# Reshaping a nanobody against ribosomal protein uL13

The target is uL13, a protein of the large ribosomal subunit, from the Parcubacteria group. Every structure and outcome here is a computed estimate, and none has been measured.

Target sequence: MPAAITRKIHVVDAAGQTVGRLASSIALILQGKNKAVYAPNRDCGDTVIIKNIRRAVFTGKKIGQKKYFHYSGYPGGMRQDLLQDLWSKNPASVFVRVVKQMLPDNTLRKKWLRRLKFEAEDLKTR

Starting nanobody: QVQLQESGGGLVQAGGSLRLSCAASGTDVSSNLVGWYRQAPGKEREFVATIILDGSPNYADSVKGRFTISRDNAKNTVYLQMNSLKPEDTAVYYCAVIRYDRYRPGRYLPYWGQGTQVTVSS

Predicted complex (target, then binder):
Amino acid sequence: MPAAITRKIHVVDAAGQTVGRLASSIALILQGKNKAVYAPNRDCGDTVIIKNIRRAVFTGKKIGQKKYFHYSGYPGGMRQDLLQDLWSKNPASVFVRVVKQMLPDNTLRKKWLRRLKFEAEDLKTR
Amino acid sequence: QVQLQESGGGLVQAGGSLRLSCAASGTDVSSNLVGWYRQAPGKEREFVATIILDGSPNYADSVKGRFTISRDNAKNTVYLQMNSLKPEDTAVYYCAVIRYDRYRPGRYLPYWGQGTQVTVSS
């Protein structure tokens, strides 16, 4: 019989950690690239619960200066939001975006992102 | 630049033990996937053990229960304690740090040490 996939749960404290470096480590864990059984078409990743995402360090000009484009609804308007500004309001959603950008664009990505979780308090918008 | 220096290899009798060390510079072992891989003559390099940011290890089935990966964040060093060694463990052991490639999204790059020889005689 083929080896069974065992999934672990990692509780990771984000306090004091830079968002970009943390996100790259989390993306690796979600894919299961730390495991001997890893294969690109096999969903062997683990679950990650992030604690204290609001206390992560969201610095670094490249990540903080990434822009989102919105059409404002007013004539002649196109609006840009910096990830730094979105971070202050909804840090969990920003972290998910950062992790998503570090994942391959394939059919497993949704499954991986469903295993990225936060404390309930961190899901509230401000 | 990332640099990795392995040490602790050598010749040992079957059933013996060795402790490999991997001292890293230019990157933190605490925030990256760090692992041990090995290559026997005529074979492809194979996974042995990894350790990730929360300290959780993963092992190849062939070494589970005999090998233990650990790290010392203050010394920026990762260890592989190898017990109950067998002749089939004979290989060059490489330390690797697996880092995200910010220039190619979705990709990670291994940075390898020069390797340390482990020879297990019967």

Residues are numbered sequentially along each chain, not by an antibody scheme.

The starting design meets the target with all three binding loops. CDR1 reaches target R21, S25, L28 and N34, while CDR2 spreads from target K8 and H10 across S25 and I29 to N34 and K35. CDR3 rests against target S24, L28, K33 and M102, and the binder's framework residue F47 leans on target K35 and A36. Each trial modifies the running best, initially this design.

## Trial 1: Y100->P

Binder Y100, in CDR3, lies against target S24 and M102. The model's verdict on Y100->P is severely impaired binding.

No reliable complex emerges. Proline removes the aromatic ring and restricts the backbone, and either effect could unsettle the loop. The tyrosine stays.

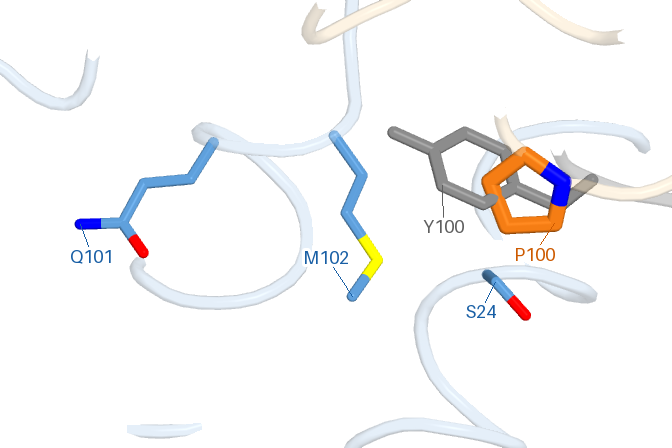
Y100->P near target S24, Q101 and M102, with the old side chain gray, the new one orange and target residues blue. The close-ups each come from a single predicted structure, whose polar contacts are dashed; the text counts only contacts that most of the models share.

## Trial 2: G106->L

Binder G106, in CDR3, grazes target K33, M102, L103 and P104. The G106->L variant is predicted to bind far less avidly than the running best.

The model cannot settle on a placement, and the change is dropped. Leucine may be too bulky here, or the loop may need glycine's flexibility.

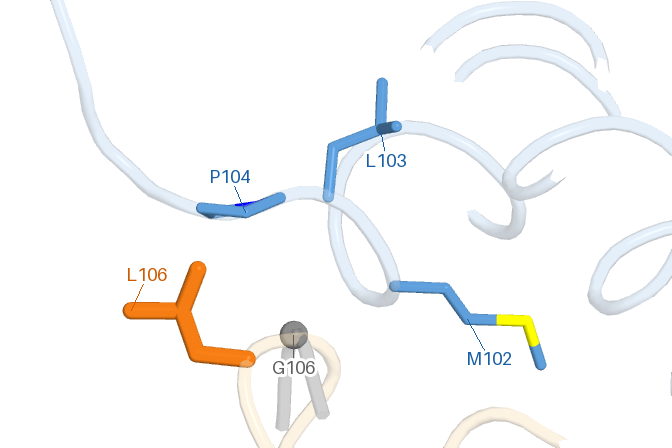
G106->L overlaid on the earlier pose, beside target M102, L103 and P104.

## Trial 3: Y108->S

Binder Y108, in CDR3, hydrogen-bonds to the backbone of target S24 and L28 and presses against L28 and K33. Honestly, the modelled Y108->S mutant looks like a big step backward.

Its position on the target is uncertain. Serine probably gives up the ring's contacts while offering little in exchange, and it is not kept.

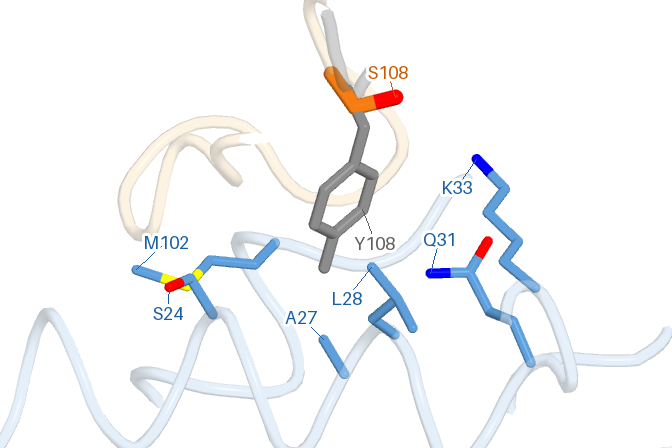
Y108->S overlaid on the earlier pose, near target S24, L28 and K33.

## Trial 4: I98->L + Y108->D

Binder I98, in CDR3, shares target L28 with binder Y108, which also touches target S24 and K33. Introduced into the running best, I98->L + Y108->D produces a large predicted loss in binding.

There is no dependable structure to inspect. Altering both residues may disturb the packing around target L28, but neither can be blamed alone. The pair is discarded.

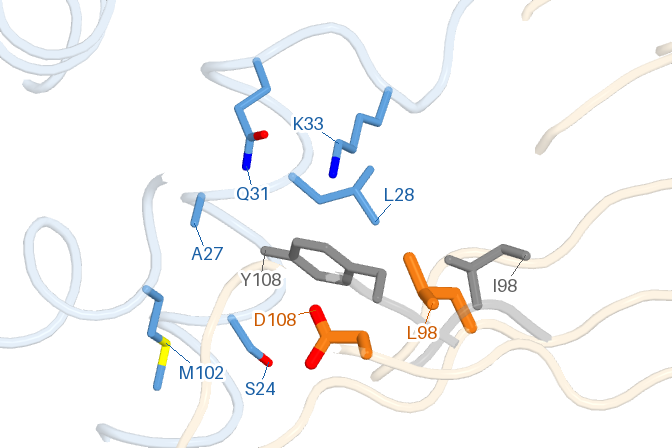
I98->L + Y108->D overlaid on the earlier pose, near target S24, L28 and K33.

## Trial 5: L33->W

Binder L33, in CDR1, nestles against target L28 and N34. Engineered into the running best, L33->W sharply loosens computed binding.

The variant finds no convincing fit, plausibly because tryptophan's double ring overfills a space that suits leucine. The leucine remains.

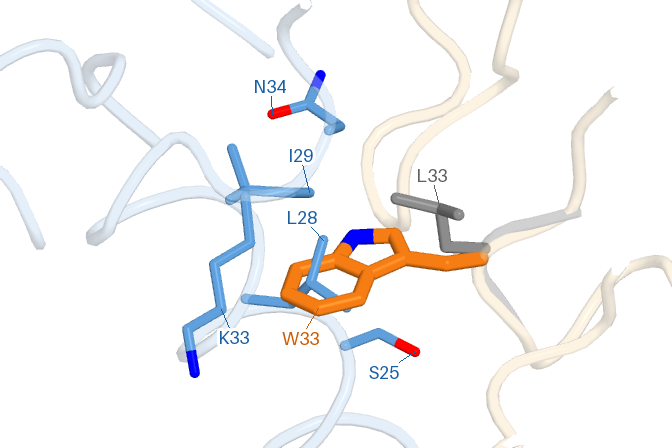
L33->W overlaid on the earlier pose, among target L28, I29, K33 and N34.

## Trial 6: I52->T

Binder I52, in CDR2, contacts target I29 and N34. With I52->T present, the binder's hold is expected to loosen greatly.

The model loses track of where the binder sits. Threonine keeps the branched shape but is smaller and polar, so it probably covers target I29 poorly. The change is rejected.

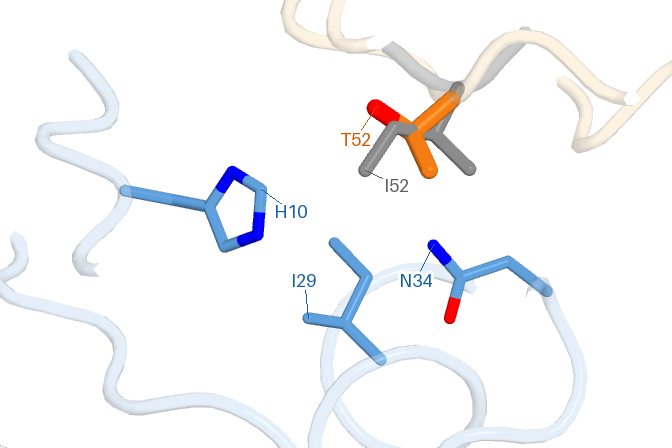
I52->T overlaid on the earlier pose, beside target H10, I29 and N34.

## Trial 7: Y108->W

Binder Y108, with its links to target S24, L28 and K33, now becomes a larger aromatic. Model output for Y108->W shows heavily impaired binding.

No trustworthy arrangement results, so an aromatic ring alone seems insufficient. Tryptophan lacks tyrosine's hydroxyl and may crowd the site. The running best is unchanged.

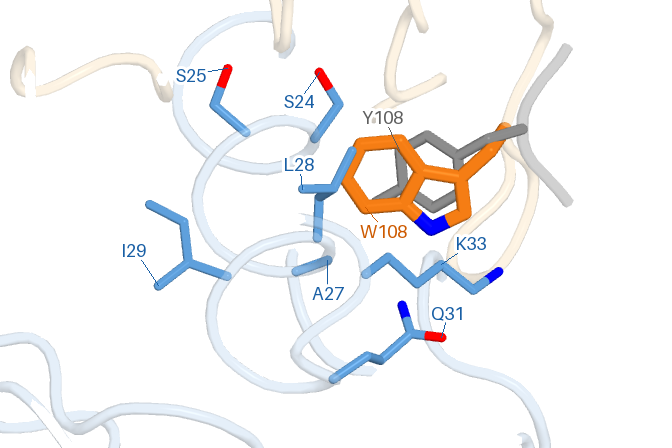
Y108->W overlaid on the earlier pose, near target S24, L28, Q31 and K33.

## Trial 8: S56->R + G106->N

Binder S56, in CDR2, brushes target H10, while binder G106 skims target K33 and M102 through P104. The S56->R + G106->N variant is expected to bind much less avidly than the running best.

Its contacts cannot be read reliably, and both changes are dropped. Arginine may be unwelcome near the target's lysines, or asparagine may disrupt a loop that favors glycine.

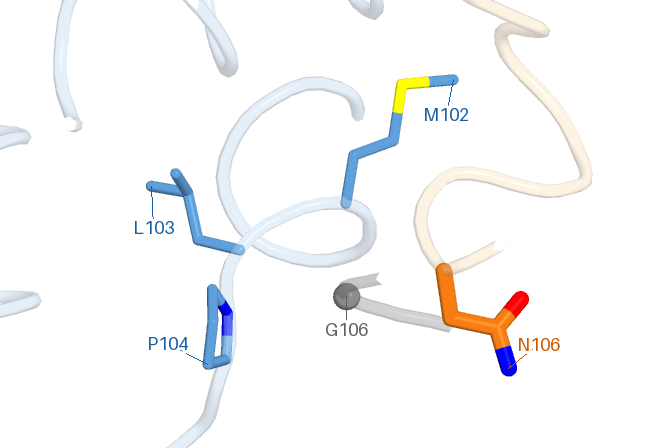
G106->N overlaid on the earlier pose, beside target M102, L103 and P104.

## Trial 9: N32->G + N58->Y

Binder N32, in CDR1, only just reaches target S25, and binder N58, in CDR2, sits against target N34 and K35. In the prediction, N32->G + N58->Y looks like a major setback.

The complex is poorly defined. Glycine could slacken CDR1, or tyrosine could crowd the target loop, and this trial cannot separate the two. Neither is kept.

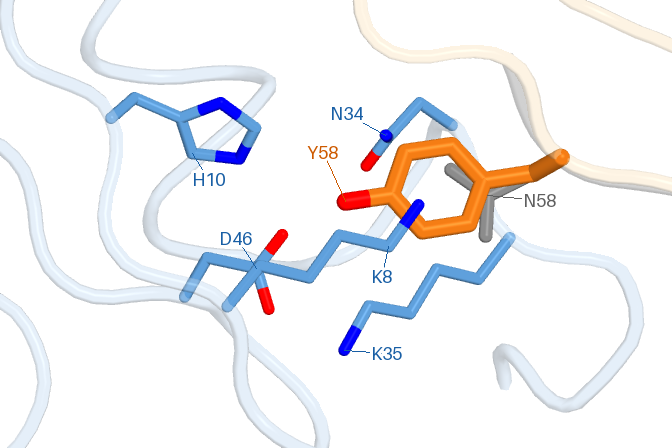
N58->Y overlaid on the earlier pose, near target K8, N34 and K35.

## Trial 10: L33->N + G106->L

Binder L33 touches target L28 and N34, and binder G106 lies at the edge of target K33 and M102 through P104. Together, L33->N + G106->L produce a steep drop in modelled binding.

No clear pose appears, and the pair is set aside. G106->L does similar damage alone, so this says little about asparagine at binder position 33.

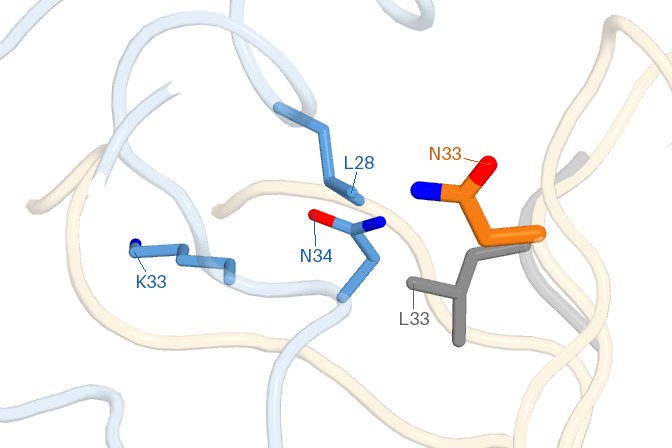
L33->N overlaid on the earlier pose, beside target L28, K33 and N34.

## Trial 11: G55->V + Y108->D

Binder G55, in CDR2, has no consistent target partner, while binder Y108 engages target S24, L28 and K33. Built into the running best, G55->V + Y108->D greatly tightens predicted binding.

Binder V55 now rests on target H10 and I29, and binder D108 forms a salt bridge with target K33. Binder L33, T50 and I52 gain packing against target K33, N34 and S25, respectively. Meanwhile, binder L33 leaves target L28, and binder D54 loses its hydrogen bond and packing with target H10.

Added nonpolar contact and charge pairing probably outweigh those losses. Y108->D also appears in the unfavorable trial 4, so its companion matters, and neither change is tested alone. Both are carried forward.

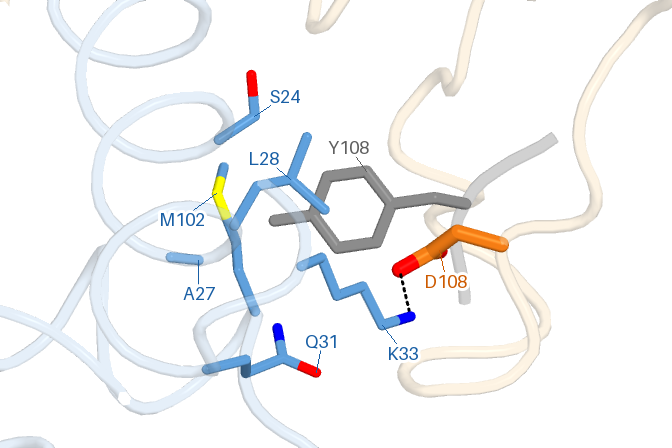
Y108->D with target S24, L28, K33 and M102.

## Trial 12: N58->D

In the new running best, binder N58 hydrogen-bonds to the backbone of target N34 and lies against N34 and K35. Provided N58->D is present, the binder's hold is predicted to tighten.

Aspartate keeps the contact with target K35 and trades N34 for a salt bridge to K8 and a hydrogen bond to the A36 backbone. The side chain hardly changes size, so negative charge beside the lysines is the likely benefit. This change joins the running best.

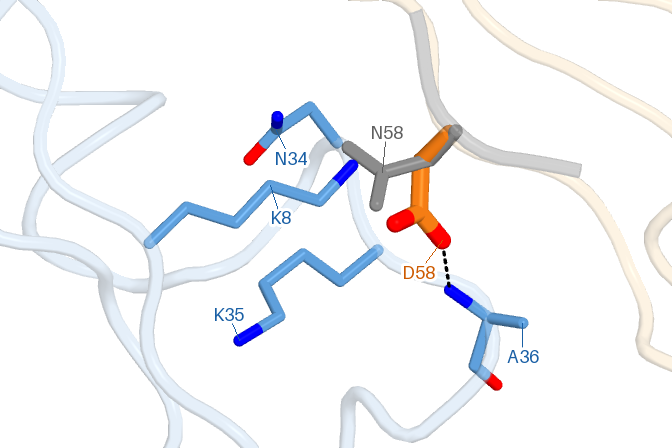
N58->D among target K8, N34, K35 and A36.

## Trial 13: S31->E + Y59->F

Binder S31, in CDR1, touches and hydrogen-bonds to target R21, while binder Y59, in CDR2, grazes target A36. For S31->E + Y59->F, the model reports essentially unaltered binding.

Glutamate makes a salt bridge with target R21, and phenylalanine remains peripheral. Swapping one polar interaction for another may bring little net gain. The pair is not adopted.

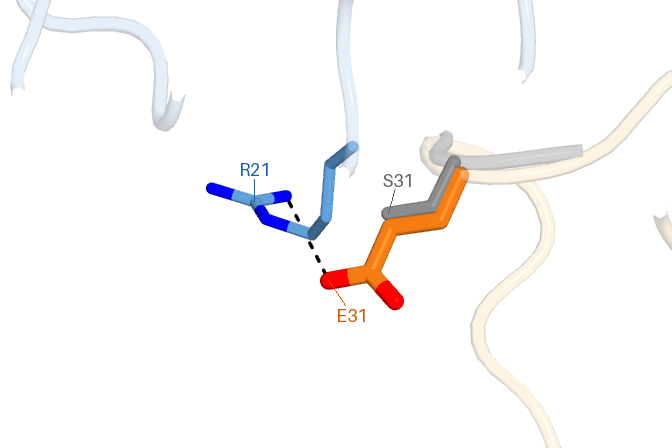
S31->E beside target R21.

## Trial 14: V55->M + P57->A

In CDR2, binder V55 covers target H10 and I29, and binder P57 lightly meets target K8. The V55->M + P57->A variant is predicted to bind far less avidly than the running best.

Methionine keeps valine's partners and adds target V12, alanine still brushes target K8, and binder I52 loses target N34. These shifts do not readily explain so large a loss, though removing proline may relax the loop. Both changes are dropped.

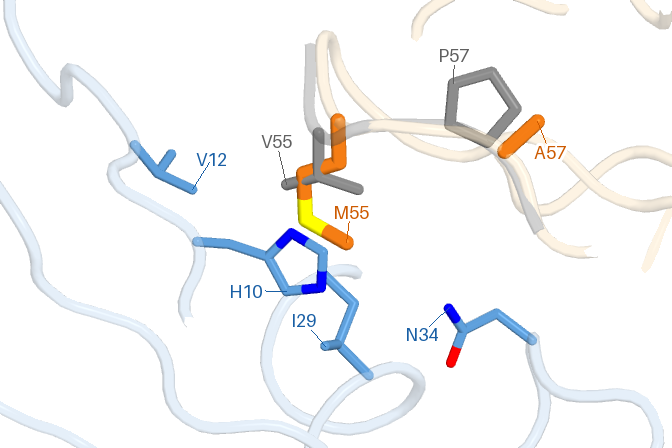
V55->M + P57->A with target H10, V12, I29 and N34.

## Trial 15: L53->V

Binder L53, in CDR2, tucks against target V12, L22 and S25. Frankly, the computed L53->V mutant looks like a long step backward.

The model offers no credible placement. Valine is also hydrophobic, but probably too short to reach this patch. The leucine stays.

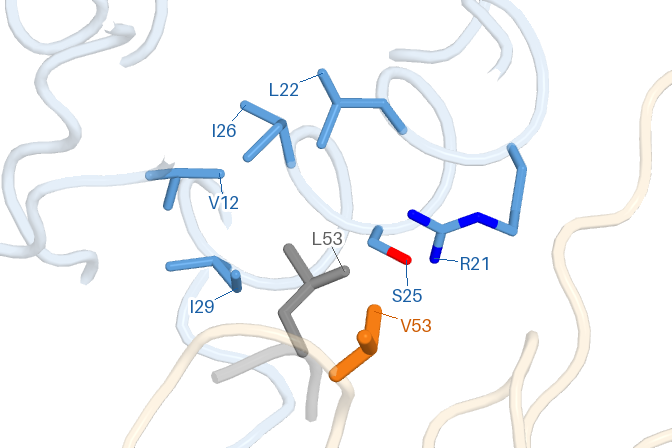
L53->V near target V12, L22, S25 and I29.

## Trial 16: S56->T + P105->W

Binder S56 skims target K8 and H10, and binder P105, in CDR3, makes glancing contact with target Q101 through P104. Added to the running best, S56->T + P105->W produces about no net change in predicted binding.

Threonine stays marginal, and tryptophan finds no lasting partner. Binder D58 loses its salt bridge to target K8, and binder G106 its backbone hydrogen bond to target K33. The contacts do not explain why this costs so little. Neither change is retained.

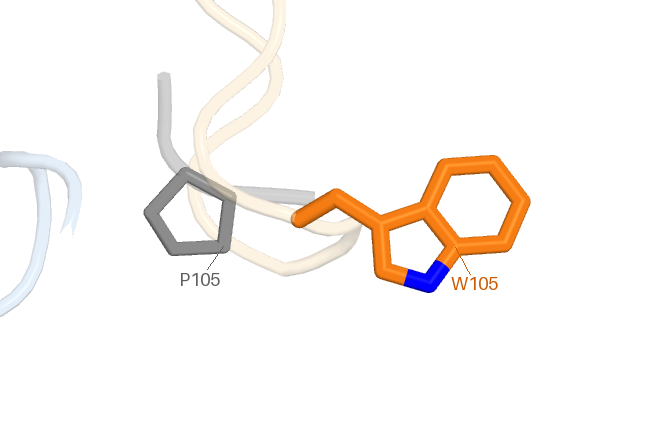
P105->W with the old binder overlaid on the new pose and no target residue close enough to draw.

## What this target wants

The overall best design comes from trial 12 and carries G55->V + N58->D + Y108->D. It is predicted to bind far better than the start, with a confidently modelled interface.

Final sequence: QVQLQESGGGLVQAGGSLRLSCAASGTDVSSNLVGWYRQAPGKEREFVATIILDVSPDYADSVKGRFTISRDNAKNTVYLQMNSLKPEDTAVYYCAVIRYDRYRPGRDLPYWGQGTQVTVSS

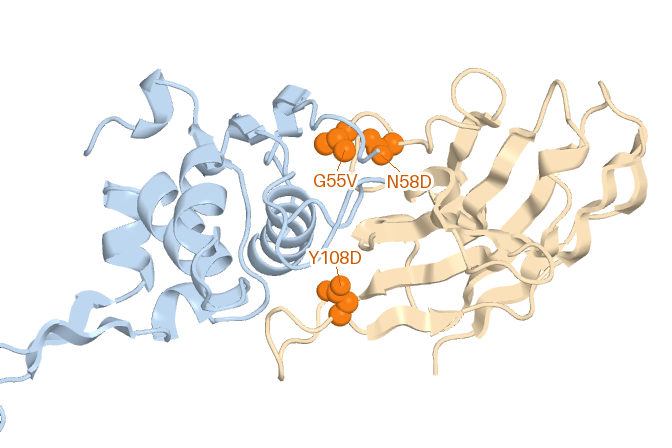
The final complex, with the target pale blue, the binder pale orange and the side chains from G55->V + N58->D + Y108->D as orange spheres.

The predictions favor a hydrophobic CDR2, with binder I52, L53 and V55 covering the target surface around H10, V12, L22, S25 and I29. Binder L33, F47 and T50 hold the target loop from K33 to A36, while the aromatic binder Y100 lies on target S24 and M102.

Around that core, they favor short acidic side chains facing basic ones: binder D28, D58 and D108 pair with target R21, K8 and K33, respectively. Only the benefit of D58 is isolated, and the variant adding another acid near target R21 brings no predicted gain.

On the binder, the predictions discourage a smaller polar residue at 52, a shorter one at 53, tryptophan at 33, proline at 100, bulk at 106, and serine or tryptophan at 108. They also favor keeping V55 and P57 together, and giving a change from an unfavorable pair another try in different company.